Researcher: The target is lipoyl synthase from Mailhella, and this may be only one domain of it: MSSPLLHFYDMKSGEFQSSRVAQKRPNGQFILDVQGATSVAPPEVSEGQAACWDGHAWQIKEDHRQKRDKGGVIIEGSGTDFWLPEDDWRSPARHMEDLGPLPENALLERPAKPEAEVAKEARRARMAELESWFRAHDYIGVKIATGRASAEEYAEEIALMNQYAAEMDALRAEENLLTEGE
The binder is a nanobody, with each chain numbered straight through from its first residue, and the starting design is: QVQLVESGGGLVQAGGSLRLSCAASRRLSYFRAVAWFRQAPGKEREFVAKINTSDGTTTYGDSVKGRFTISRDNAEYLVYLQMDSLKPEDTAVYYCAASYGRRVSTKPKSFNYWGQGTQVTVSS

Co-folded model of the target and the binder:
Amino acid sequence: MSSPLLHFYDMKSGEFQSSRVAQKRPNGQFILDVQGATSVAPPEVSEGQAACWDGHAWQIKEDHRQKRDKGGVIIEGSGTDFWLPEDDWRSPARHMEDLGPLPENALLERPAKPEAEVAKEARRARMAELESWFRAHDYIGVKIATGRASAEEYAEEIALMNQYAAEMDALRAEENLLTEGE
Amino acid sequence: QVQLVESGGGLVQAGGSLRLSCAASRRLSYFRAVAWFRQAPGKEREFVAKINTSDGTTTYGDSVKGRFTISRDNAEYLVYLQMDSLKPEDTAVYYCAASYGRRVSTKPKSFNYWGQGTQVTVSS
């Protein structure tokens, strides 16, 4: 006959902790009436669930909490990130402290970045790209000015320089108009 | 507590079609994914199809790709499985499952809620 198992739970939350073999009395009887334990086996749970003893039976609760390693550091990717309708795209993700479902109005996706903000980032990214291109091609003007190259040798690059300069001017003008309205 | 209820199962001739429905007690946006699984007698539950609830991306099991289509309604409480070109091998109990997990695989343990199932029988 195999020894019976006892299943221990946290006394406050009911959350399943561990199982161990019941201890024996000298008379050979197993000690089953143990505080914080039950002889009823917990159910299997899926990822993001926990088994909780309610005093009579195991209940399965949603588990959206972040997890910590042995050093107390939050394990990256654990738990459920959520937002509320009052949050915006900059708001940090919210996390549950306790077992249970997310709030009724919880959103699993970060609020969308406003179209204006997306446009601003794209504009600034393009401006940075053009600045990098100009720095990489500064040498052309120096070579021509010092007589070590001709404009014909670099005609395609010079045409791009003129095109990109006009584009940069337009991007800077747009930046000034839109950010003044902030 | 979330509940999922399947409907639309029945008996159909090989080559025929059926559409299964899964009604959720919460809006689908509560979940990251909804899926269909099936289980034939004496076999393990098999992944059939999954839909991502945010972007609508779909994933299919190899045995049903090209024949089955998973979709959702505009009211976002119903998920459908359109089954075309049915074969006797498709005979099974079909289960609806839903997950709120960060990473939702095609394995049953990735899913938090399950329906009771609906029987599909394909006669030869």
Everything we say about binding is read off predicted structures; nobody has measured any of it.

Take the first CDR loop. Does the mutant with leucine 28 to alanine and tyrosine 30 to serine hold on to the target more tightly than the starting design?

Modeller: Seemingly not; its predicted grip loosens a great deal, so the starting design remains the working design. Leu28 has no steady contact with the target. Tyr30 does much more: its side chain hydrogen-bonds to the target's Glu62 and to the backbone of Leu102, and it packs against both residues. In the mutant, neither new side chain is placed reliably. Serine is small and has no aromatic ring, which may be why it can't stand in for tyrosine, but the two substitutions come together and can't be judged separately.

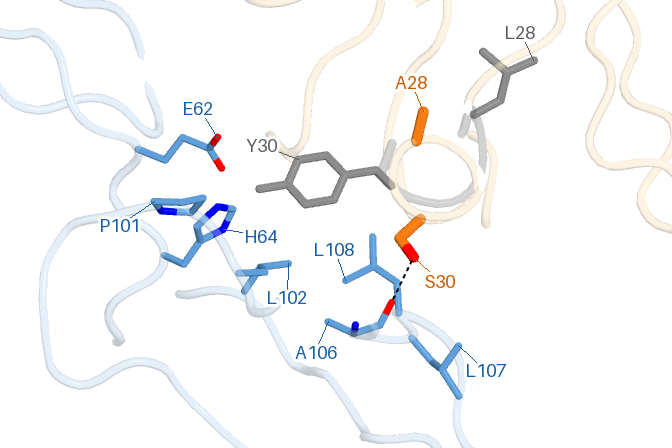
Close-up of leucine 28 to alanine and tyrosine 30 to serine, old side chains gray and new ones orange, near the target's Glu62, Leu102 and Leu108 in blue. These views use one predicted model apiece and draw its polar contacts as dashes; only those that persist from model to model count as bonds in the text.

Researcher: Would the mutant with serine 54 to glycine, in the second CDR loop, and tyrosine 113 to phenylalanine, in the third, bind the target better or worse than the working design?

Modeller: Worse, by prediction, and the working design stays put. Ser54 packs against the target's Glu109, and glycine hardly reaches it. Tyr113 both packs on Glu62 and hydrogen-bonds to it; phenylalanine keeps the packing but loses the bond, as expected of a ring without a hydroxyl. The binder's Asn112 also loses its hydrogen bond to the target's Ser46. The mutant doesn't show which substitution costs more.

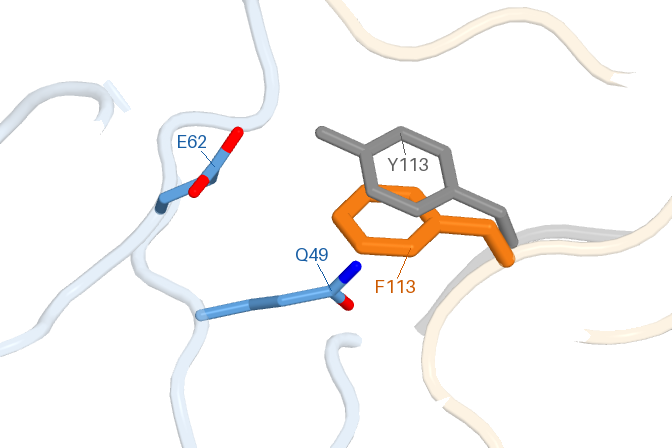
Close-up of tyrosine 113 to phenylalanine, with the target's Gln49 and Glu62.

Researcher: Back in the first CDR loop, does arginine 32 to lysine compromise binding relative to the working design?

Modeller: Yes, it is predicted to compromise it badly, so arginine stays. Arg32 packs against the target's Leu108, while the position of Lys32 is uncertain in the model. Both side chains are positively charged, so charge alone doesn't account for the drop, and the contacts offer no fuller explanation.

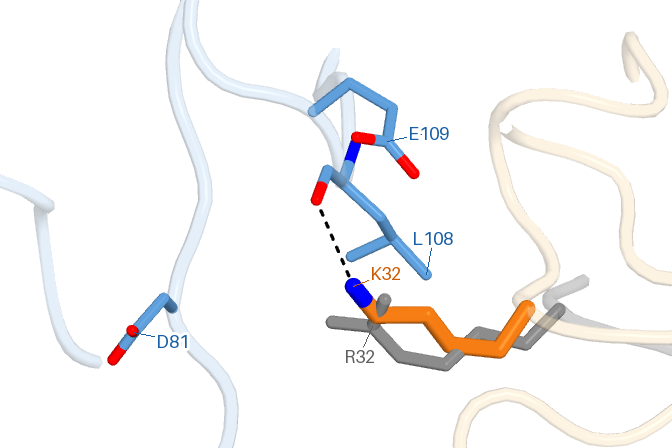
Close-up of arginine 32 to lysine, with the target's Asp81, Leu108 and Glu109.

Researcher: Should I expect phenylalanine 31 to tyrosine, in the first CDR loop, together with lysine 109 to serine, in the third, to boost binding?

Modeller: No, expect a steep decline, according to the prediction; neither substitution is kept. Phe31 only grazes the target's Leu108, and Lys109 only grazes Ser46. The model can't settle either replacement. Contacts this slight don't explain so large a loss, and the pair leaves open which change matters.

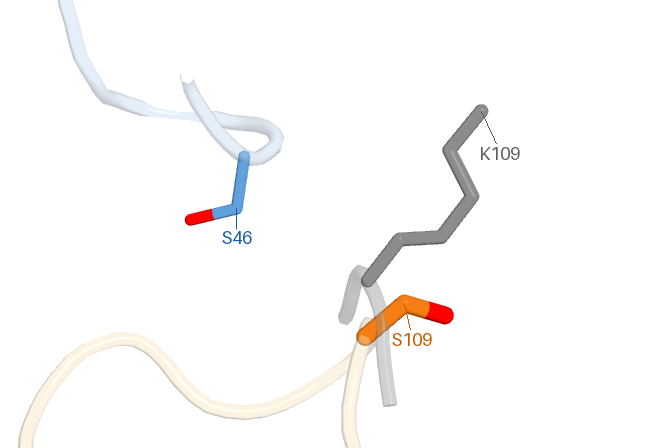
Close-up of lysine 109 to serine, with the target's Ser46.

Researcher: If serine 54 to histidine were made in the second CDR loop, would binding to the target suffer?

Modeller: No, it is predicted to hold steady, and with no gain the working design keeps its serine. Ser54 packs on the target's Glu109, and so does His54. Histidine is larger, but the kind of contact is the same, which fits an unchanged result.

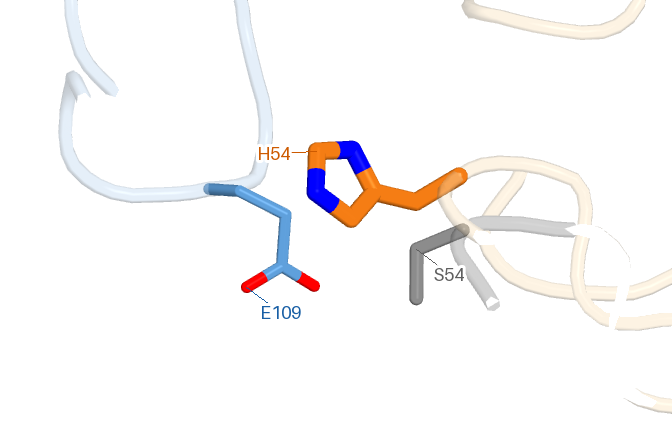
Close-up of serine 54 to histidine, with the target's Glu109.

Researcher: After asparagine 112 to threonine, in the third CDR loop, does the binder bind the target more or less avidly?

Modeller: Far less avidly, the model predicts, so asparagine remains. The side chain of Asn112 hydrogen-bonds to the target's Ser46 and to the backbone of Glu47, while its own backbone bonds to Gln49. With threonine, none of this is confidently modelled. Threonine is polar too, but it lacks asparagine's amide group, and that probably makes it a poor substitute here.

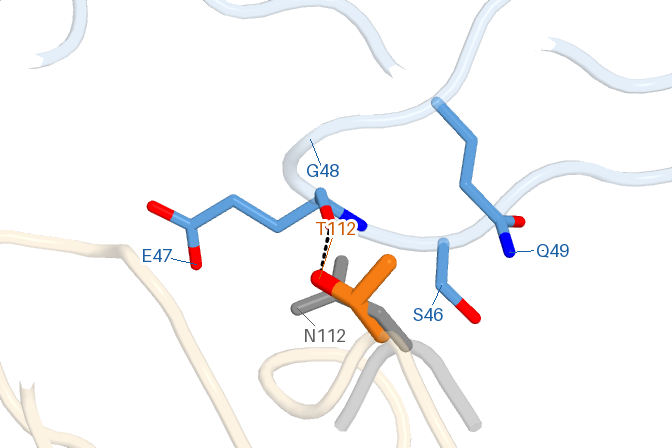
Close-up of asparagine 112 to threonine, with the target's Ser46, Glu47 and Gln49.

Researcher: Does the arginine 26 to proline mutant, changed near the start of the first CDR loop, hold on to the target more tightly?

Modeller: Seemingly not; its computed grip is much weaker, and the working design is unchanged. Arg26 forms a salt bridge with the target's Glu104 and hydrogen-bonds to that residue's backbone. Proline has no charge to offer Glu104, a likely reason for the loss, and the model gives it no dependable position.

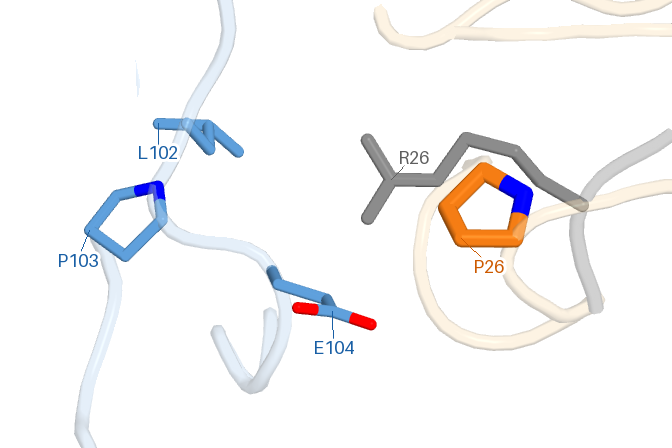
Close-up of arginine 26 to proline, with the target's Leu102, Pro103 and Glu104.

Researcher: Would the tyrosine 100 to tryptophan mutant, in the third CDR loop, bind the target better or worse than the working design?

Modeller: Worse, by prediction, so tyrosine stays. Tyr100 packs among the target's Gly48, Glu62 and His64, and its side chain hydrogen-bonds to the backbone of Gly48. Tryptophan is also aromatic, but it is bulkier and has no hydroxyl, and either difference could be to blame. Its placement is too uncertain to say more.

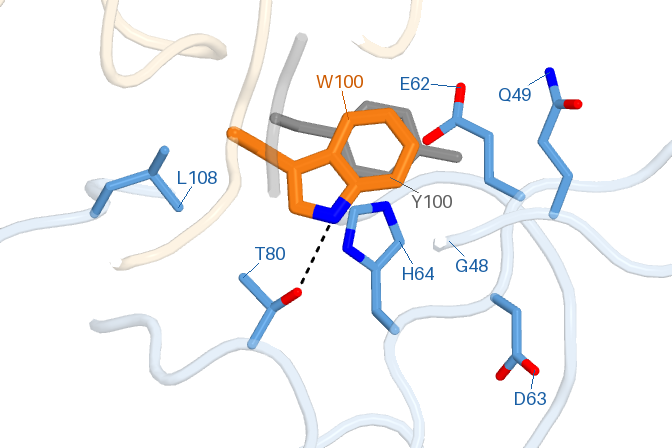
Close-up of tyrosine 100 to tryptophan, with the target's Gly48, Glu62 and His64.

Researcher: One residue along, does glycine 101 to leucine compromise binding relative to the working design?

Modeller: No, it's a predicted improvement, and Leu101 is carried forward into the working design. Gly101 has no steady contact with the target, whereas Leu101 packs against Glu47. Glycine has no side chain to pack with, so the added bulk plausibly accounts for the gain.

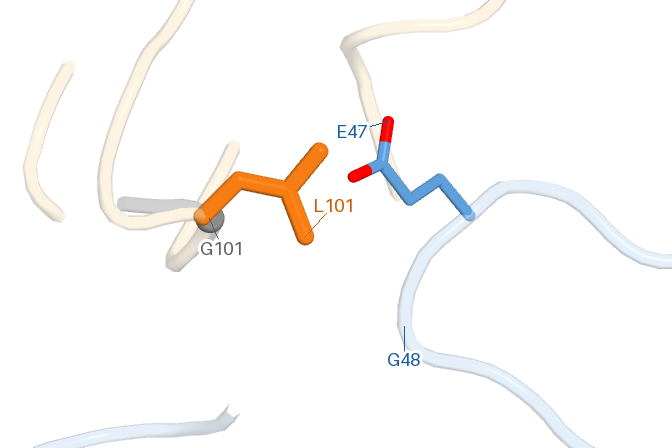
Close-up of glycine 101 to leucine, with the target's Glu47 and Gly48.

Researcher: With that as the working design, should I expect tyrosine 30 to serine plus leucine 101 back to glycine to boost binding?

Modeller: No, expect a large decline, as modelled; Tyr30 and Leu101 both stay. Tyr30 still hydrogen-bonds to the target's Glu62 and the backbone of Leu102 and packs on Glu62, while Leu101 packs on Glu47. Neither replacement settles into a trustworthy position. Both are smaller, which probably costs packing, but the shares of the loss can't be divided.

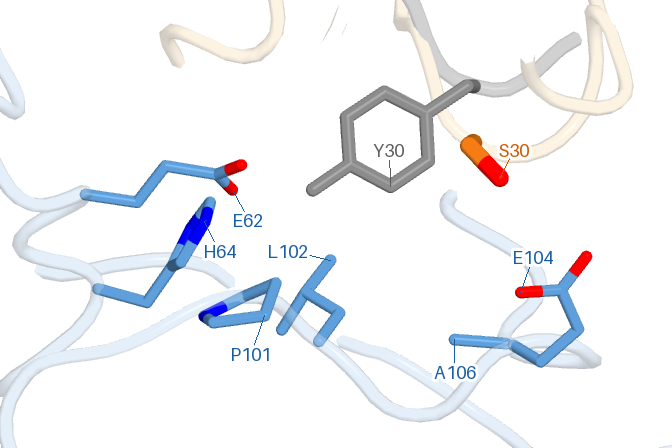
Close-up of tyrosine 30 to serine, with the target's Glu62, Leu102 and Glu104.

Researcher: If tyrosine 30 to phenylalanine were made on its own, would binding to the target suffer?

Modeller: Yes, the prediction is that it would, so the tyrosine is kept. Phe30 packs on the target's Ala106 instead of Glu62, and the hydrogen bonds to Glu62 and the backbone of Leu102 disappear. Phenylalanine differs from tyrosine only in lacking the hydroxyl, so that group seems to matter here. Elsewhere, the binder's Arg32 stops packing on Leu108, and Lys109 gains a backbone-to-backbone hydrogen bond with Glu47, which evidently doesn't make up the difference.

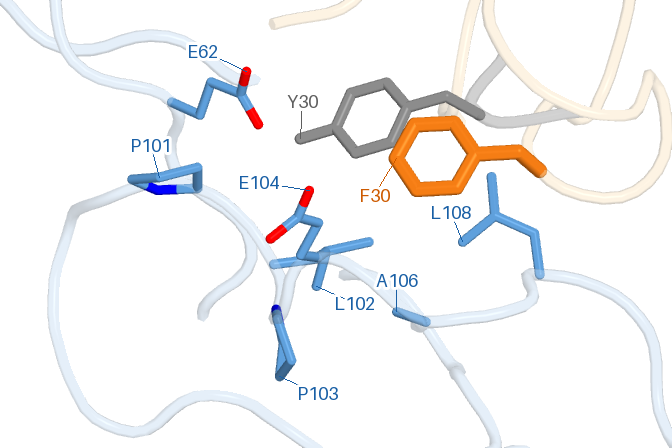
Close-up of tyrosine 30 to phenylalanine, with the target's Glu62, Leu102 and Ala106.

Researcher: After arginine 32 to lysine and serine 54 to histidine together, does the binder bind the target more or less avidly?

Modeller: More avidly, by prediction, and both substitutions join Leu101 in the working design. Arg32 here packs on the target's Leu108 and forms a salt bridge with Glu109. Lys32 keeps both and adds a side-chain hydrogen bond to the backbone of Leu108. Ser54 only brushes Glu109, while the larger His54 packs on it. In the starting design, Lys32 alone looks harmful and His54 alone neutral, so the benefit seems to depend on context. Neither substitution can claim it.

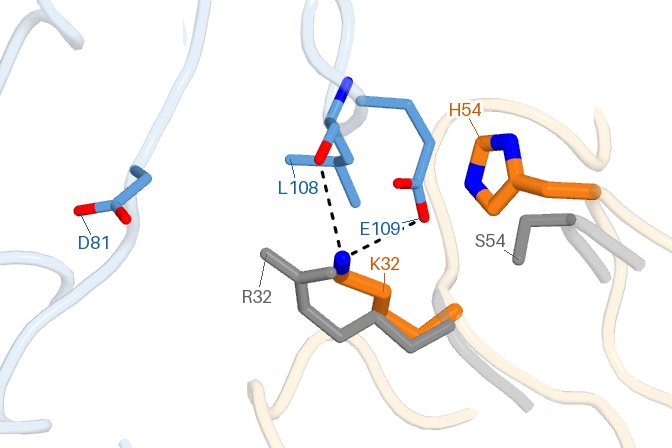
Close-up of arginine 32 to lysine and serine 54 to histidine, with the target's Asp81, Leu108 and Glu109.

Researcher: Does the mutant with tyrosine 100 to leucine and leucine 101 to isoleucine, neighbours in the third CDR loop, hold on to the target more tightly?

Modeller: Seemingly not; its predicted hold is far weaker, and the working design stands. Tyr100 packs on the target's Gly48, Glu62 and His64 and hydrogen-bonds to Gly48's backbone, and Leu101 packs on Glu47. Neither new side chain has a clear position. Leucine at 100 has neither ring nor hydroxyl, a probable part of the problem. Isoleucine is as greasy as leucine, and its own effect can't be isolated.

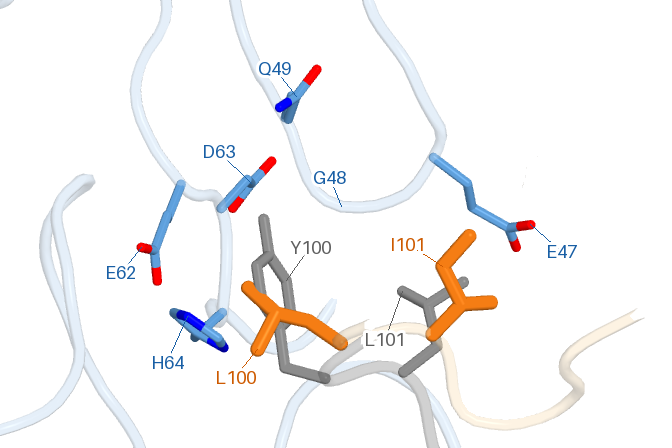
Close-up of tyrosine 100 to leucine and leucine 101 to isoleucine, with the target's Glu47, Gly48, Glu62 and His64.

Researcher: Would the mutant with lysine 32 to serine and leucine 101 to asparagine bind the target better or worse than the working design?

Modeller: Much worse, the model predicts, so Lys32 and Leu101 remain. Lys32 makes the salt bridge with the target's Glu109 and also engages Leu108, and Leu101 packs on Glu47. Both replacements are poorly resolved. Serine carries no charge to pair with Glu109, which likely hurts, though the effect of asparagine is mixed in.

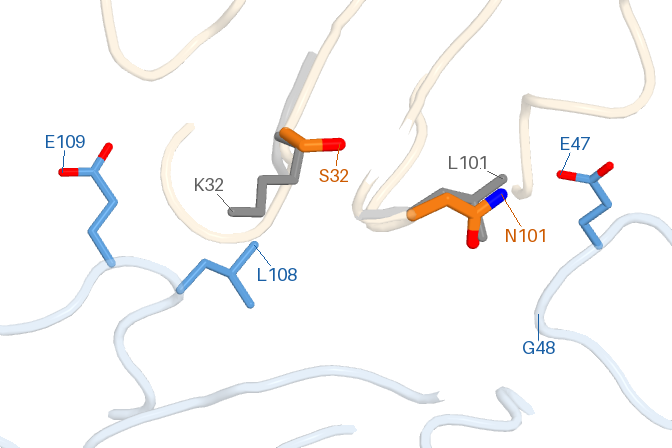
Close-up of lysine 32 to serine and leucine 101 to asparagine, with the target's Glu47, Leu108 and Glu109.

Researcher: Does tyrosine 100 to histidine with arginine 102 to threonine, both in the third CDR loop, compromise binding relative to the working design?

Modeller: Yes, severely, by prediction, and neither is adopted. Tyr100 has the same contacts as before. Arg102 forms a salt bridge with the target's Asp81, packs on Gly77, and hydrogen-bonds to the backbone of Gly77, Ser78 and Gly79. The model is unsure where either new side chain goes. Threonine is uncharged and can't replace the salt bridge, a plausible cause, but the two substitutions aren't separated.

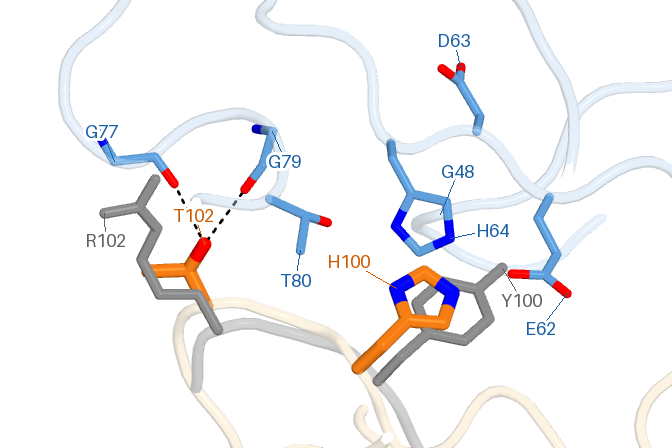
Close-up of tyrosine 100 to histidine and arginine 102 to threonine, with the target's Gly48, Glu62, His64, Gly77 and Gly79.

Researcher: Which design comes out on top overall?

Modeller: The working design as it now stands, with Lys32, His54 and Leu101. It is predicted to bind far better than the starting design, and its modelled interface deserves moderate confidence. Its sequence is: QVQLVESGGGLVQAGGSLRLSCAASRRLSYFKAVAWFRQAPGKEREFVAKINTHDGTTTYGDSVKGRFTISRDNAEYLVYLQMDSLKPEDTAVYYCAASYLRRVSTKPKSFNYWGQGTQVTVSS

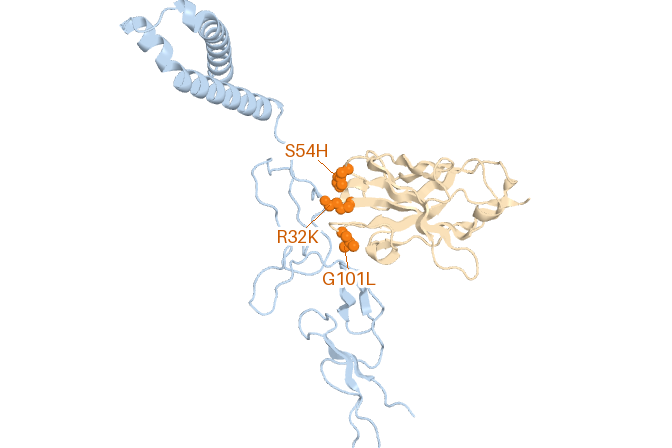
The whole final complex, with the target pale blue, the binder pale orange, and the side chains that differ from the start as orange spheres.

Researcher: So what does this target want from a binder?

Modeller: The predictions favor tyrosines around the target's Glu62. At 30, losing only the hydroxyl is enough to weaken predicted binding. At 100, tryptophan alone is worse, and leucine and histidine fail in company with other changes. At 113, phenylalanine also looks unfavorable, though it is tested only alongside glycine 54.

They also favor positive charge facing the target's acidic residues: Arg26 to Glu104, residue 32 to Glu109, and Arg102 to Asp81. Proline at 26 is clearly disfavored. The evidence at 102 comes from a paired mutant, so it is weaker. At 32, lysine looks good only alongside His54 and Leu101, so its value shouldn't be assumed elsewhere.

Asn112 is best kept for its bonds to Ser46 and Glu47. Leucine at 101 is favored over glycine for packing on Glu47; isoleucine and asparagine there appear only in losing pairs. Histidine at 54 is at least tolerated, and may help in the right setting.

What to avoid, then, is trimming those tyrosines, removing the positive charges, or assuming that a similar side chain will do the same job.